Engineer: The starting design is a 69-residue minibinder against a histidine phosphatase superfamily protein from Anoxybacillus.

The target sequence is MEIILIRHGKSAWQKSGWINPAQFAQWIAAYDAHGISVDDPIPELTVQKMKQANVVITSPLPRALHSVQRLLPACLVEENELFREVDTPIAFLHLHFLRLPVQLWLIFARLCWFLGYVRGVESYAQAVTRAQKACDLLMEYSEKYGTVAVVGHGWFHRFVGKQLEKKDGNELFPSERRIGTHVRIH

The binder starts as RKRLTFTLEPNGKEVELTAEVDDDDPEEERVAILFFLFISVVVSVVNSDDDDDSSSSILRFLSYLLDDF

Predicted complex (target, then binder):
Amino acid sequence: MEIILIRHGKSAWQKSGWINPAQFAQWIAAYDAHGISVDDPIPELTVQKMKQANVVITSPLPRALHSVQRLLPACLVEENELFREVDTPIAFLHLHFLRLPVQLWLIFARLCWFLGYVRGVESYAQAVTRAQKACDLLMEYSEKYGTVAVVGHGWFHRFVGKQLEKKDGNELFPSERRIGTHVRIH
Amino acid sequence: RKRLTFTLEPNGKEVELTAEVDDDDPEEERVAILFFLFISVVVSVVNSDDDDDSSSSILRFLSYLLDDF
Repeated sequence: MEIILIRHGKSAWQKSGWINPAQFAQWIAAYDAHGISVDDPIPELTVQKMKQANVVITSPLPRALHSVQRLLPACLVEENELFREVDTPIAFLHLHFLRLPVQLWLIFARLCWFLGYVRGVESYAQAVTRAQKACDLLMEYSEKYGTVAVVGHGWFHRFVGKQLEKKDGNELFPSERRIGTHVRIH
Repeated sequence: RKRLTFTLEPNGKEVELTAEVDDDDPEEERVAILFFLFISVVVSVVNSDDDDDSSSSILRFLSYLLDDF
């Protein structure tokens, strides 16, 4: 009985530059609409872990779906919105005078999210609740099917991993930014 | 609506940051103030010596916030 959390591959959307808040909102929409880079190699360990899975769950976001296609699972793949990434706030139009590198907008948006700026997006507390539901589903699937793999996202997988540790005390392994984050839960 | 301004003097050069916020929307004001603080920290890190342990810690934290991208 094992739960494997796999992070999607490197995004194909890598556009950078100095942008204003409206362009940042468009950048986020483009990021969500794109799959992964075809030049991003898949670690051999990730391929081997995917072969052990009896069922695969994937986030419905294009970068996760594209990652599943590259991992070539031999078993049933289920899309489930429960495993989508946490939201990125984009409501910054009152700062319209400013252009920043996109990386600074991304950092600022995540900082705002942790500090409770959640107008129009899922809050931290709501994301924790969703992670609890995801954890319960993974425990159910693991008991029913044996080895369960999830292809999803770095921040949401951290929340899910924390919930899994509360129930079983299993060790989590930090990942690189590429496909290859693995967590074993009994 | 009201205008909030914040002035920075990185390397002795004055830079002014401006936000226009709804008088009745305290969240817009909070976000604007947080933004001004954020930019001040970023400018401080960029202008510090590369050997500064505090600047290195801040840069690692900022990288952590980018992790999913």

How does it sit?

Analyst: The binder's first helix lies across a hydrophobic target surface that includes L95, L98, L104 and F108. Its second strand runs beside the target loop around H94 and F97. Its second helix meets target I107 and L111, and its tail reaches toward target R7 and Y31. All the structures and binding effects here come from computation, not from laboratory measurement.

Engineer: I'll compare each mutant with the parent sequence, meaning the best binder so far. Take F to V at position 35, F to L at position 38 and L to V at position 65. F35 touches target L95, L98, L100, W105 and F108; F38 touches L104, I107 and F108; and L65 touches I107, R110, L111 and F114. What does this do to binding?

Analyst: It greatly weakens predicted binding, and no reliable bound arrangement emerges. All the replacements are hydrophobic but smaller, so they may leave the surface underfilled. None can be blamed individually.

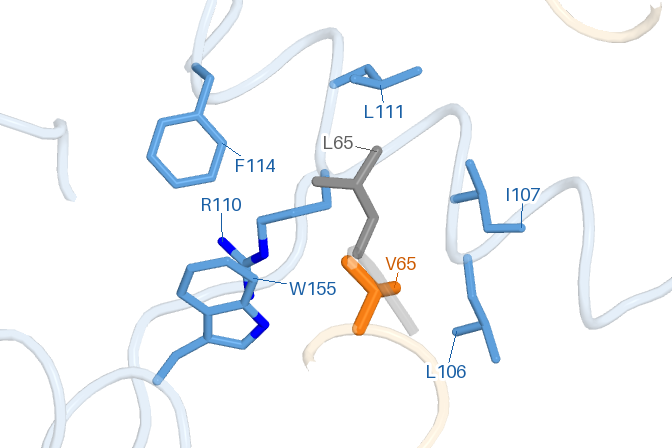
L to V at position 65 beside target I107, R110, L111 and F114, with the old side chain gray, the new one orange and the target's residues blue. Each close-up shows one of several predicted models, with close polar atoms joined by dashes; a bond that most other predictions lack is treated as absent in the text.

Engineer: Good or bad for binding: A to L at position 19, with F to Y at position 38? A19, on the second strand, only grazes target H94 and L95, while F38 rests against L104, I107 and F108.

Analyst: Bad, the prediction says. L19 reaches target L95 and L98, and Y38 adds contact with L111 and a hydrogen bond to the L104 backbone. But binder E20 loses its backbone pairing with target H94, binder T18 leaves target F97, and binder F35 leaves target W105. The added bulk may nudge the strand out of place, costing more than it gains.

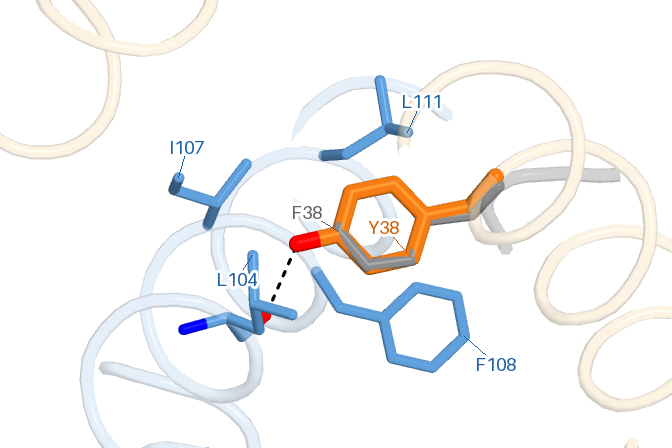
F to Y at position 38 beside target L104, I107, F108 and L111.

Engineer: Now F to Q at position 35, in the patch around target L98 and W105, and L to M at position 66, which meets target Q103, L106 and I107. Is binding enhanced?

Analyst: No, it is predicted to be sharply diminished. M66 keeps the same partners and binder A19 gains target L95, but Q35 holds only target L95 and F108, giving up L98, L100 and W105. A polar amide among greasy side chains is the likelier culprit, though the substitutions aren't separated.

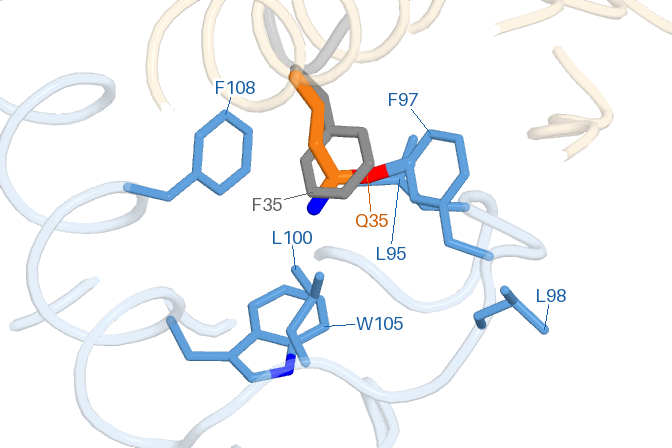
F to Q at position 35 among target L95, L98, L100, W105 and F108.

Engineer: Consider L to Q at position 62 and L to V at position 66, both on the second helix. L62 leans on target I107, and L66 on Q103, L106 and I107. Does this raise, lower or preserve binding?

Analyst: It lowers predicted binding substantially. Q62 still meets target I107, but V66 only brushes Q103 and L106. Binder Y64, L65 and D67 also lose target W155, F114 and R158, respectively. Perhaps the helix seats poorly with a polar group against I107 and a valine, which is less comfortable in helices.

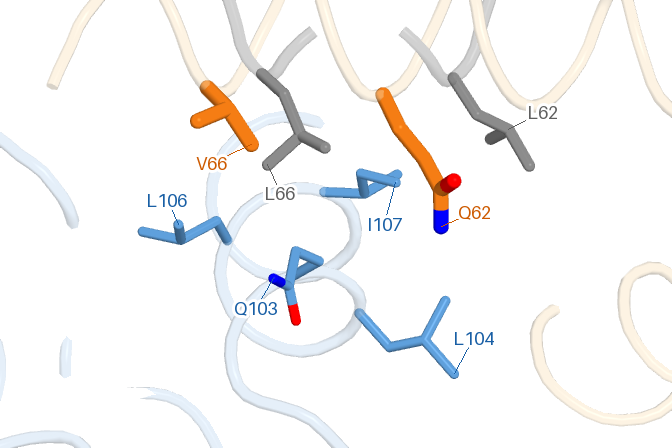
L to Q at position 62 and L to V at position 66 near target Q103, L104, L106 and I107.

Engineer: Tell me whether affinity is gained or lost with V to H at position 42, which touches target L104, and Y to P at position 64, which touches target W155.

Analyst: A great deal of predicted affinity is lost, and the binder's placement becomes uncertain. Proline lacks the backbone NH that helices use and could distort the second helix, while histidine brings polarity to a hydrophobic contact. Either could be responsible.

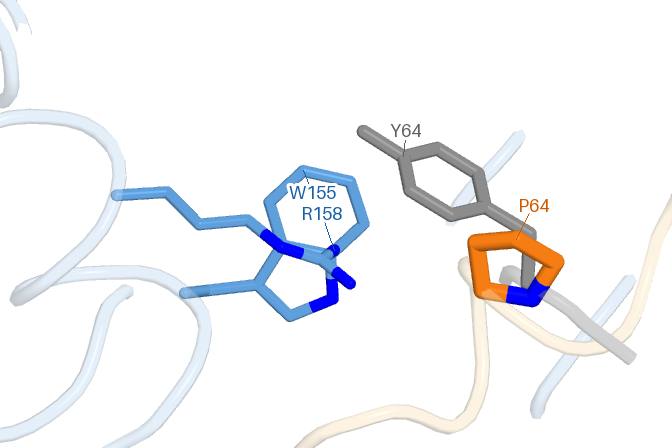
Y to P at position 64 near target W155 and R158.

Engineer: What happens to binding with Y to F at position 64 and F to Q at position 69? Y64 lies against target W155, and the terminal F69 against target W27, I28, Y31 and L106.

Analyst: Modelled binding strengthens. F64 keeps target W155 and adds R158, while Q69 gives up most of the old ring's partners but hydrogen-bonds to target Y31. Binder F38 loses target L104, and binder D67 loses its backbone bond to target R7 and its packing against R158. The tyrosine hydroxyl seems dispensable, and the chain end may suit a polar residue, but the credit can't be divided. Both substitutions enter the parent sequence.

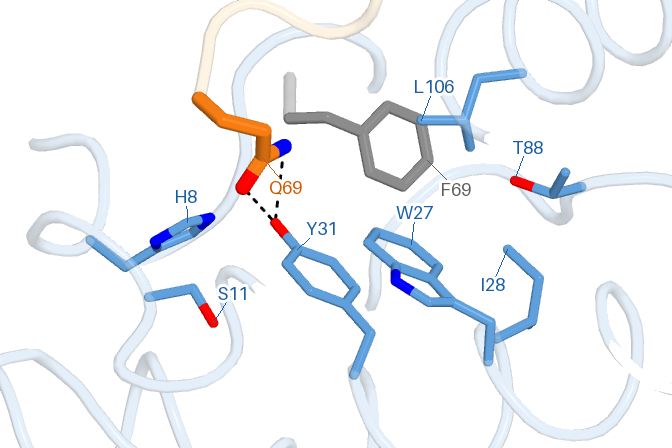
F to Q at position 69 near target W27, I28, Y31 and L106.

Engineer: Next come V to I at position 15, F to M at position 35 and D to P at position 49. V15 on the second strand and D49 in a loop have no lasting target partners, while F35 fills the patch around target L98 and W105. Good or bad?

Analyst: Good, by prediction, and all three are carried forward. M35 keeps every partner phenylalanine had, which suggests that a long, flexible hydrophobic chain can replace the ring. Binder E20 gains a hydrogen bond to target H96, and binder F38 regains target L104. Binder I39 shifts from target L100 to L98, and binder F64 loses target R158. I15 and P49 remain clear of the target, though they could contribute through the fold.

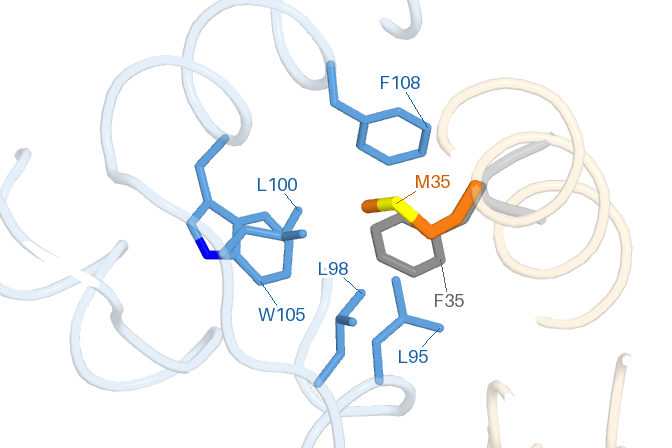
F to M at position 35 among target L95, L98, L100, W105 and F108.

Engineer: Is binding enhanced by S to A at position 57 with D to G at position 67? S57, on the second helix, doesn't engage the target, and D67 now only skims target W155 and R158.

Analyst: Yes, it is expected to be enhanced, and both join the parent sequence. A57 stays off the target and G67 just grazes target W155. Binder Q69 gains target L106 and loses a backbone hydrogen bond with target H8. Those contacts explain little. Alanine may steady the helix, or glycine may let the tail turn more easily.

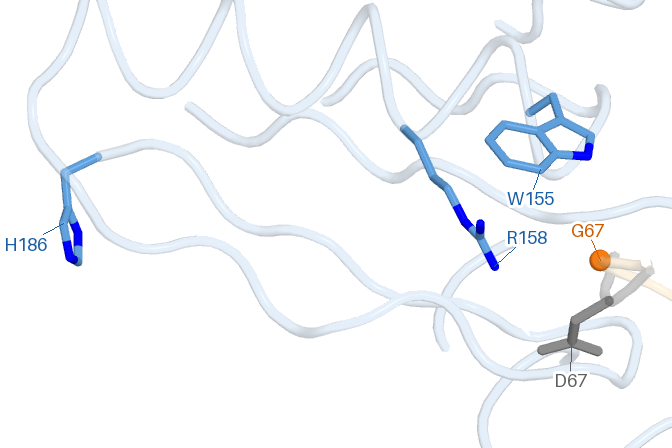
D to G at position 67 near target W155, R158 and H186.

Engineer: Take T to S at position 18, D to N at position 24 and N to D at position 47. Only T18 has a regular target partner, F97. Is binding raised, lowered or preserved?

Analyst: Lowered, in the prediction. S18 still touches target F97, but binder R3 no longer does, and N24 and D47 stay away from the target. Serine favors strands less than threonine and might loosen this edge, though the charge changes could also matter.

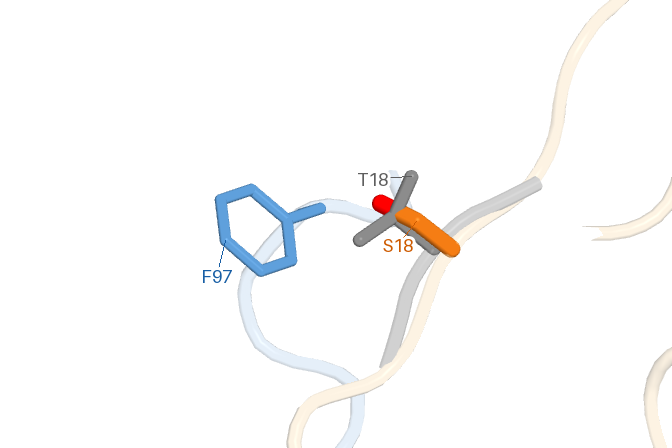
T to S at position 18 beside target F97.

Engineer: Does the binder gain or lose affinity with P to V at position 10, in a loop, and S to V at position 55, on the second helix? Neither makes sustained contact with the target.

Analyst: It loses predicted affinity. The valines don't engage the target either, so contacts offer no explanation. Removing a loop proline or placing valine in a helix might unsettle the fold.

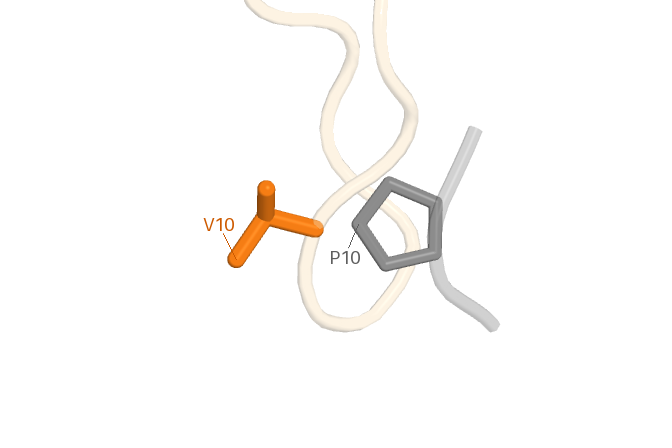
P to V at position 10, with the old binder laid onto the new pose and no target residue close enough to draw.

Engineer: Now L to D at positions 34 and 65, with L to W at position 66. L34 contacts target F108, L115 and Y117; L65 contacts I107, R110, L111 and F114; and L66 contacts Q103, L106 and I107. What is the effect on binding?

Analyst: Predicted binding weakens severely, with no trustworthy complex. Burying carboxylates against mostly nonpolar surfaces is probably costly, even with target R110 nearby. The tryptophan's own effect can't be read.

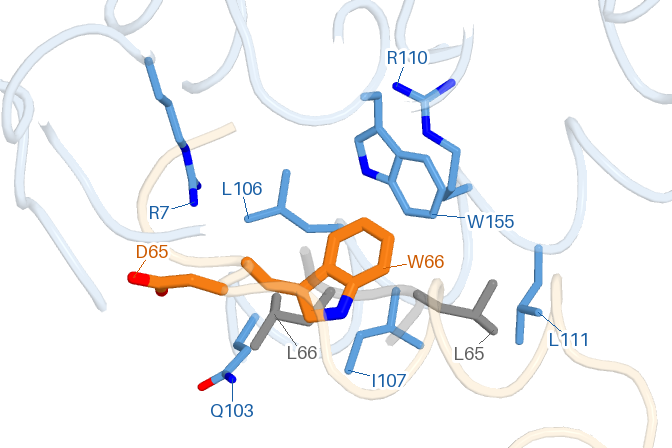
L to D at position 65 and L to W at position 66 near target L106, I107, R110 and L111.

Engineer: Good or bad: T to I at position 18, beside target F97, with L to K at position 34, against target F108, L115 and Y117?

Analyst: Very bad, as modelled, and the binder finds no convincing position. Isoleucine generally suits strands, so I suspect the lysine. Position 34 may need leucine's hydrophobic shape, which neither charge supplies.

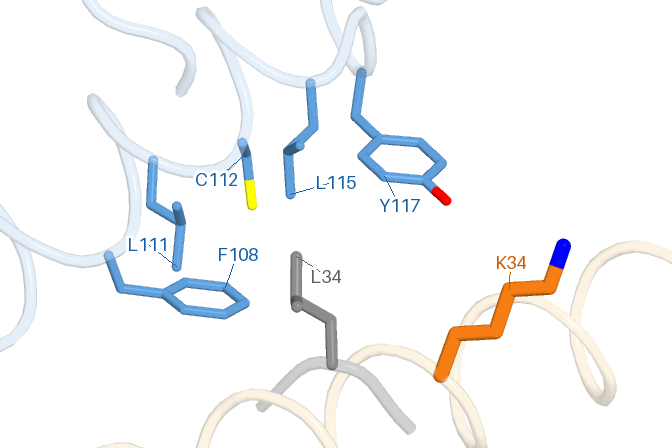
L to K at position 34 near target F108, L115 and Y117, with the mutant laid onto the earlier design's pose.

Engineer: Is binding enhanced by L to F at position 62 with L to G at position 66? L62 meets target I107, and L66 meets Q103, L106 and I107.

Analyst: No, predicted binding is essentially unaltered, so the parent sequence stays. F62 keeps target I107, and G66 forms a backbone hydrogen bond with target Q103. Binder Q69 leaves target L106, touches E85, and hydrogen-bonds to R63 and T88. The larger ring or the rearranged tail may compensate, but leucine at 66 appears not to be essential.

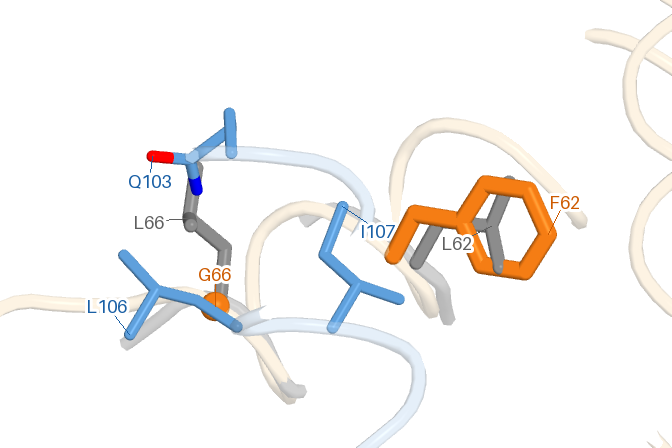
L to F at position 62 and L to G at position 66 near target Q103, L106 and I107.

Engineer: Does R to S at position 1, with E to R at position 9, raise, lower or preserve binding? R1 brushes target H94, and E9, in a loop, has no stable target partner.

Analyst: It preserves predicted binding, and the parent sequence is kept. Neither new residue engages the target, and binder Q69 loses target L106. These positions are probably too peripheral to matter much.

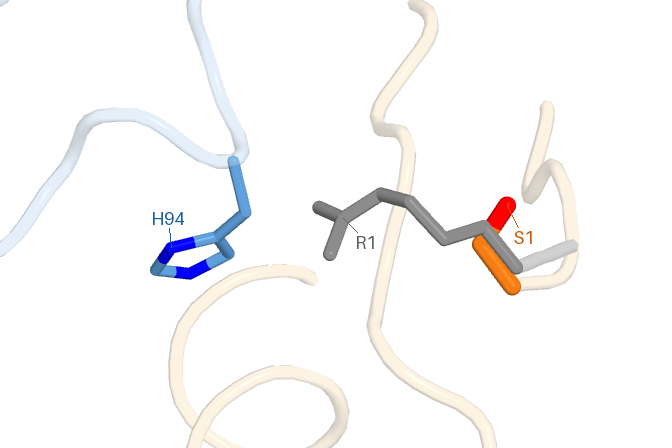
R to S at position 1 near target H94.

Engineer: Is affinity gained or lost with L to V at position 34 and F to M at position 38? L34 touches target F108, L115 and Y117, and F38 touches L104, I107 and F108.

Analyst: Predicted affinity falls steeply, leaving no dependable bound structure. Both replacements are nonpolar, so hydrophobicity alone seems insufficient. Valine may be too short, or methionine may fail to cover what the ring did.

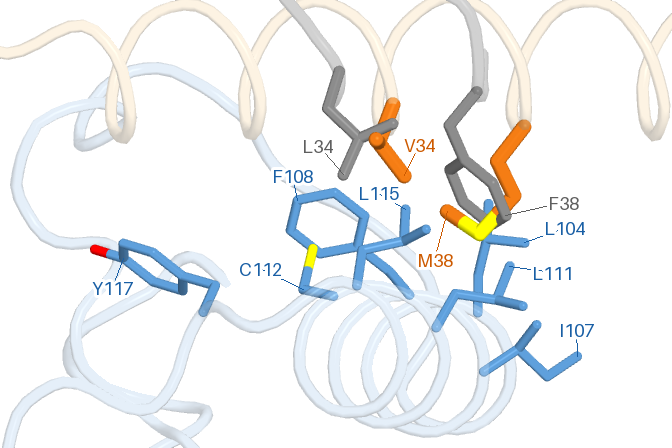
L to V at position 34 and F to M at position 38 near target L104, I107, F108, L115 and Y117.

Engineer: Which design comes out best overall?

Analyst: The parent sequence with I15, M35, P49, A57, F64, G67 and Q69. It is predicted to bind far better than the start, and its interface is modelled with confidence.

Its sequence is RKRLTFTLEPNGKEIELTAEVDDDDPEEERVAILMFLFISVVVSVVNSPDDDDSSSAILRFLSFLLGDQ

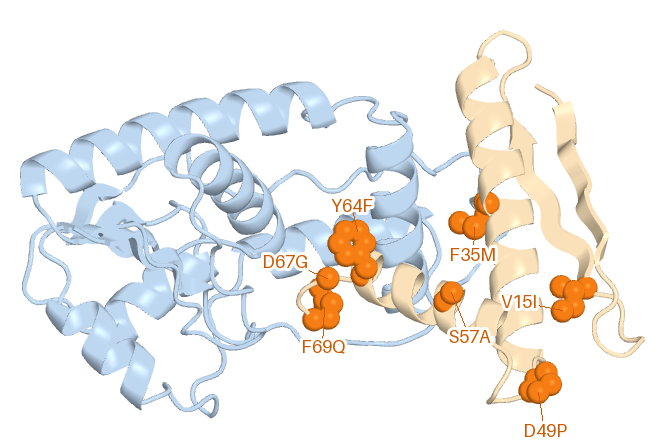
The whole final complex, with the target pale blue, the binder pale orange and the side chains that differ from the start as orange spheres.

Engineer: So what does this target want from a binder?

Analyst: The predictions favor a well-fitted hydrophobic face. On the binder's first helix, that means leucine at 34, a long nonpolar residue such as methionine at 35 and phenylalanine at 38. These surround target F108, supported by binder V31, I39 and V42. On the second helix, they favor leucine or phenylalanine at 62 and leucine at 65 against target I107, plus an aromatic ring at 64 against target W155.

Polar contacts line the rim: binder E20 pairs its backbone with target H94, binder D25 and E27 form salt bridges with target R119, and binder D68 forms one with target R7. The tail accommodates glycine at 67 and glutamine at 69.

The predictions argue against polar, charged or shortened side chains at 34, 35 and 65, proline in the second helix, and added bulk at 19 and 38 together. Because substitutions always come in groups here, each single-position preference remains an inference.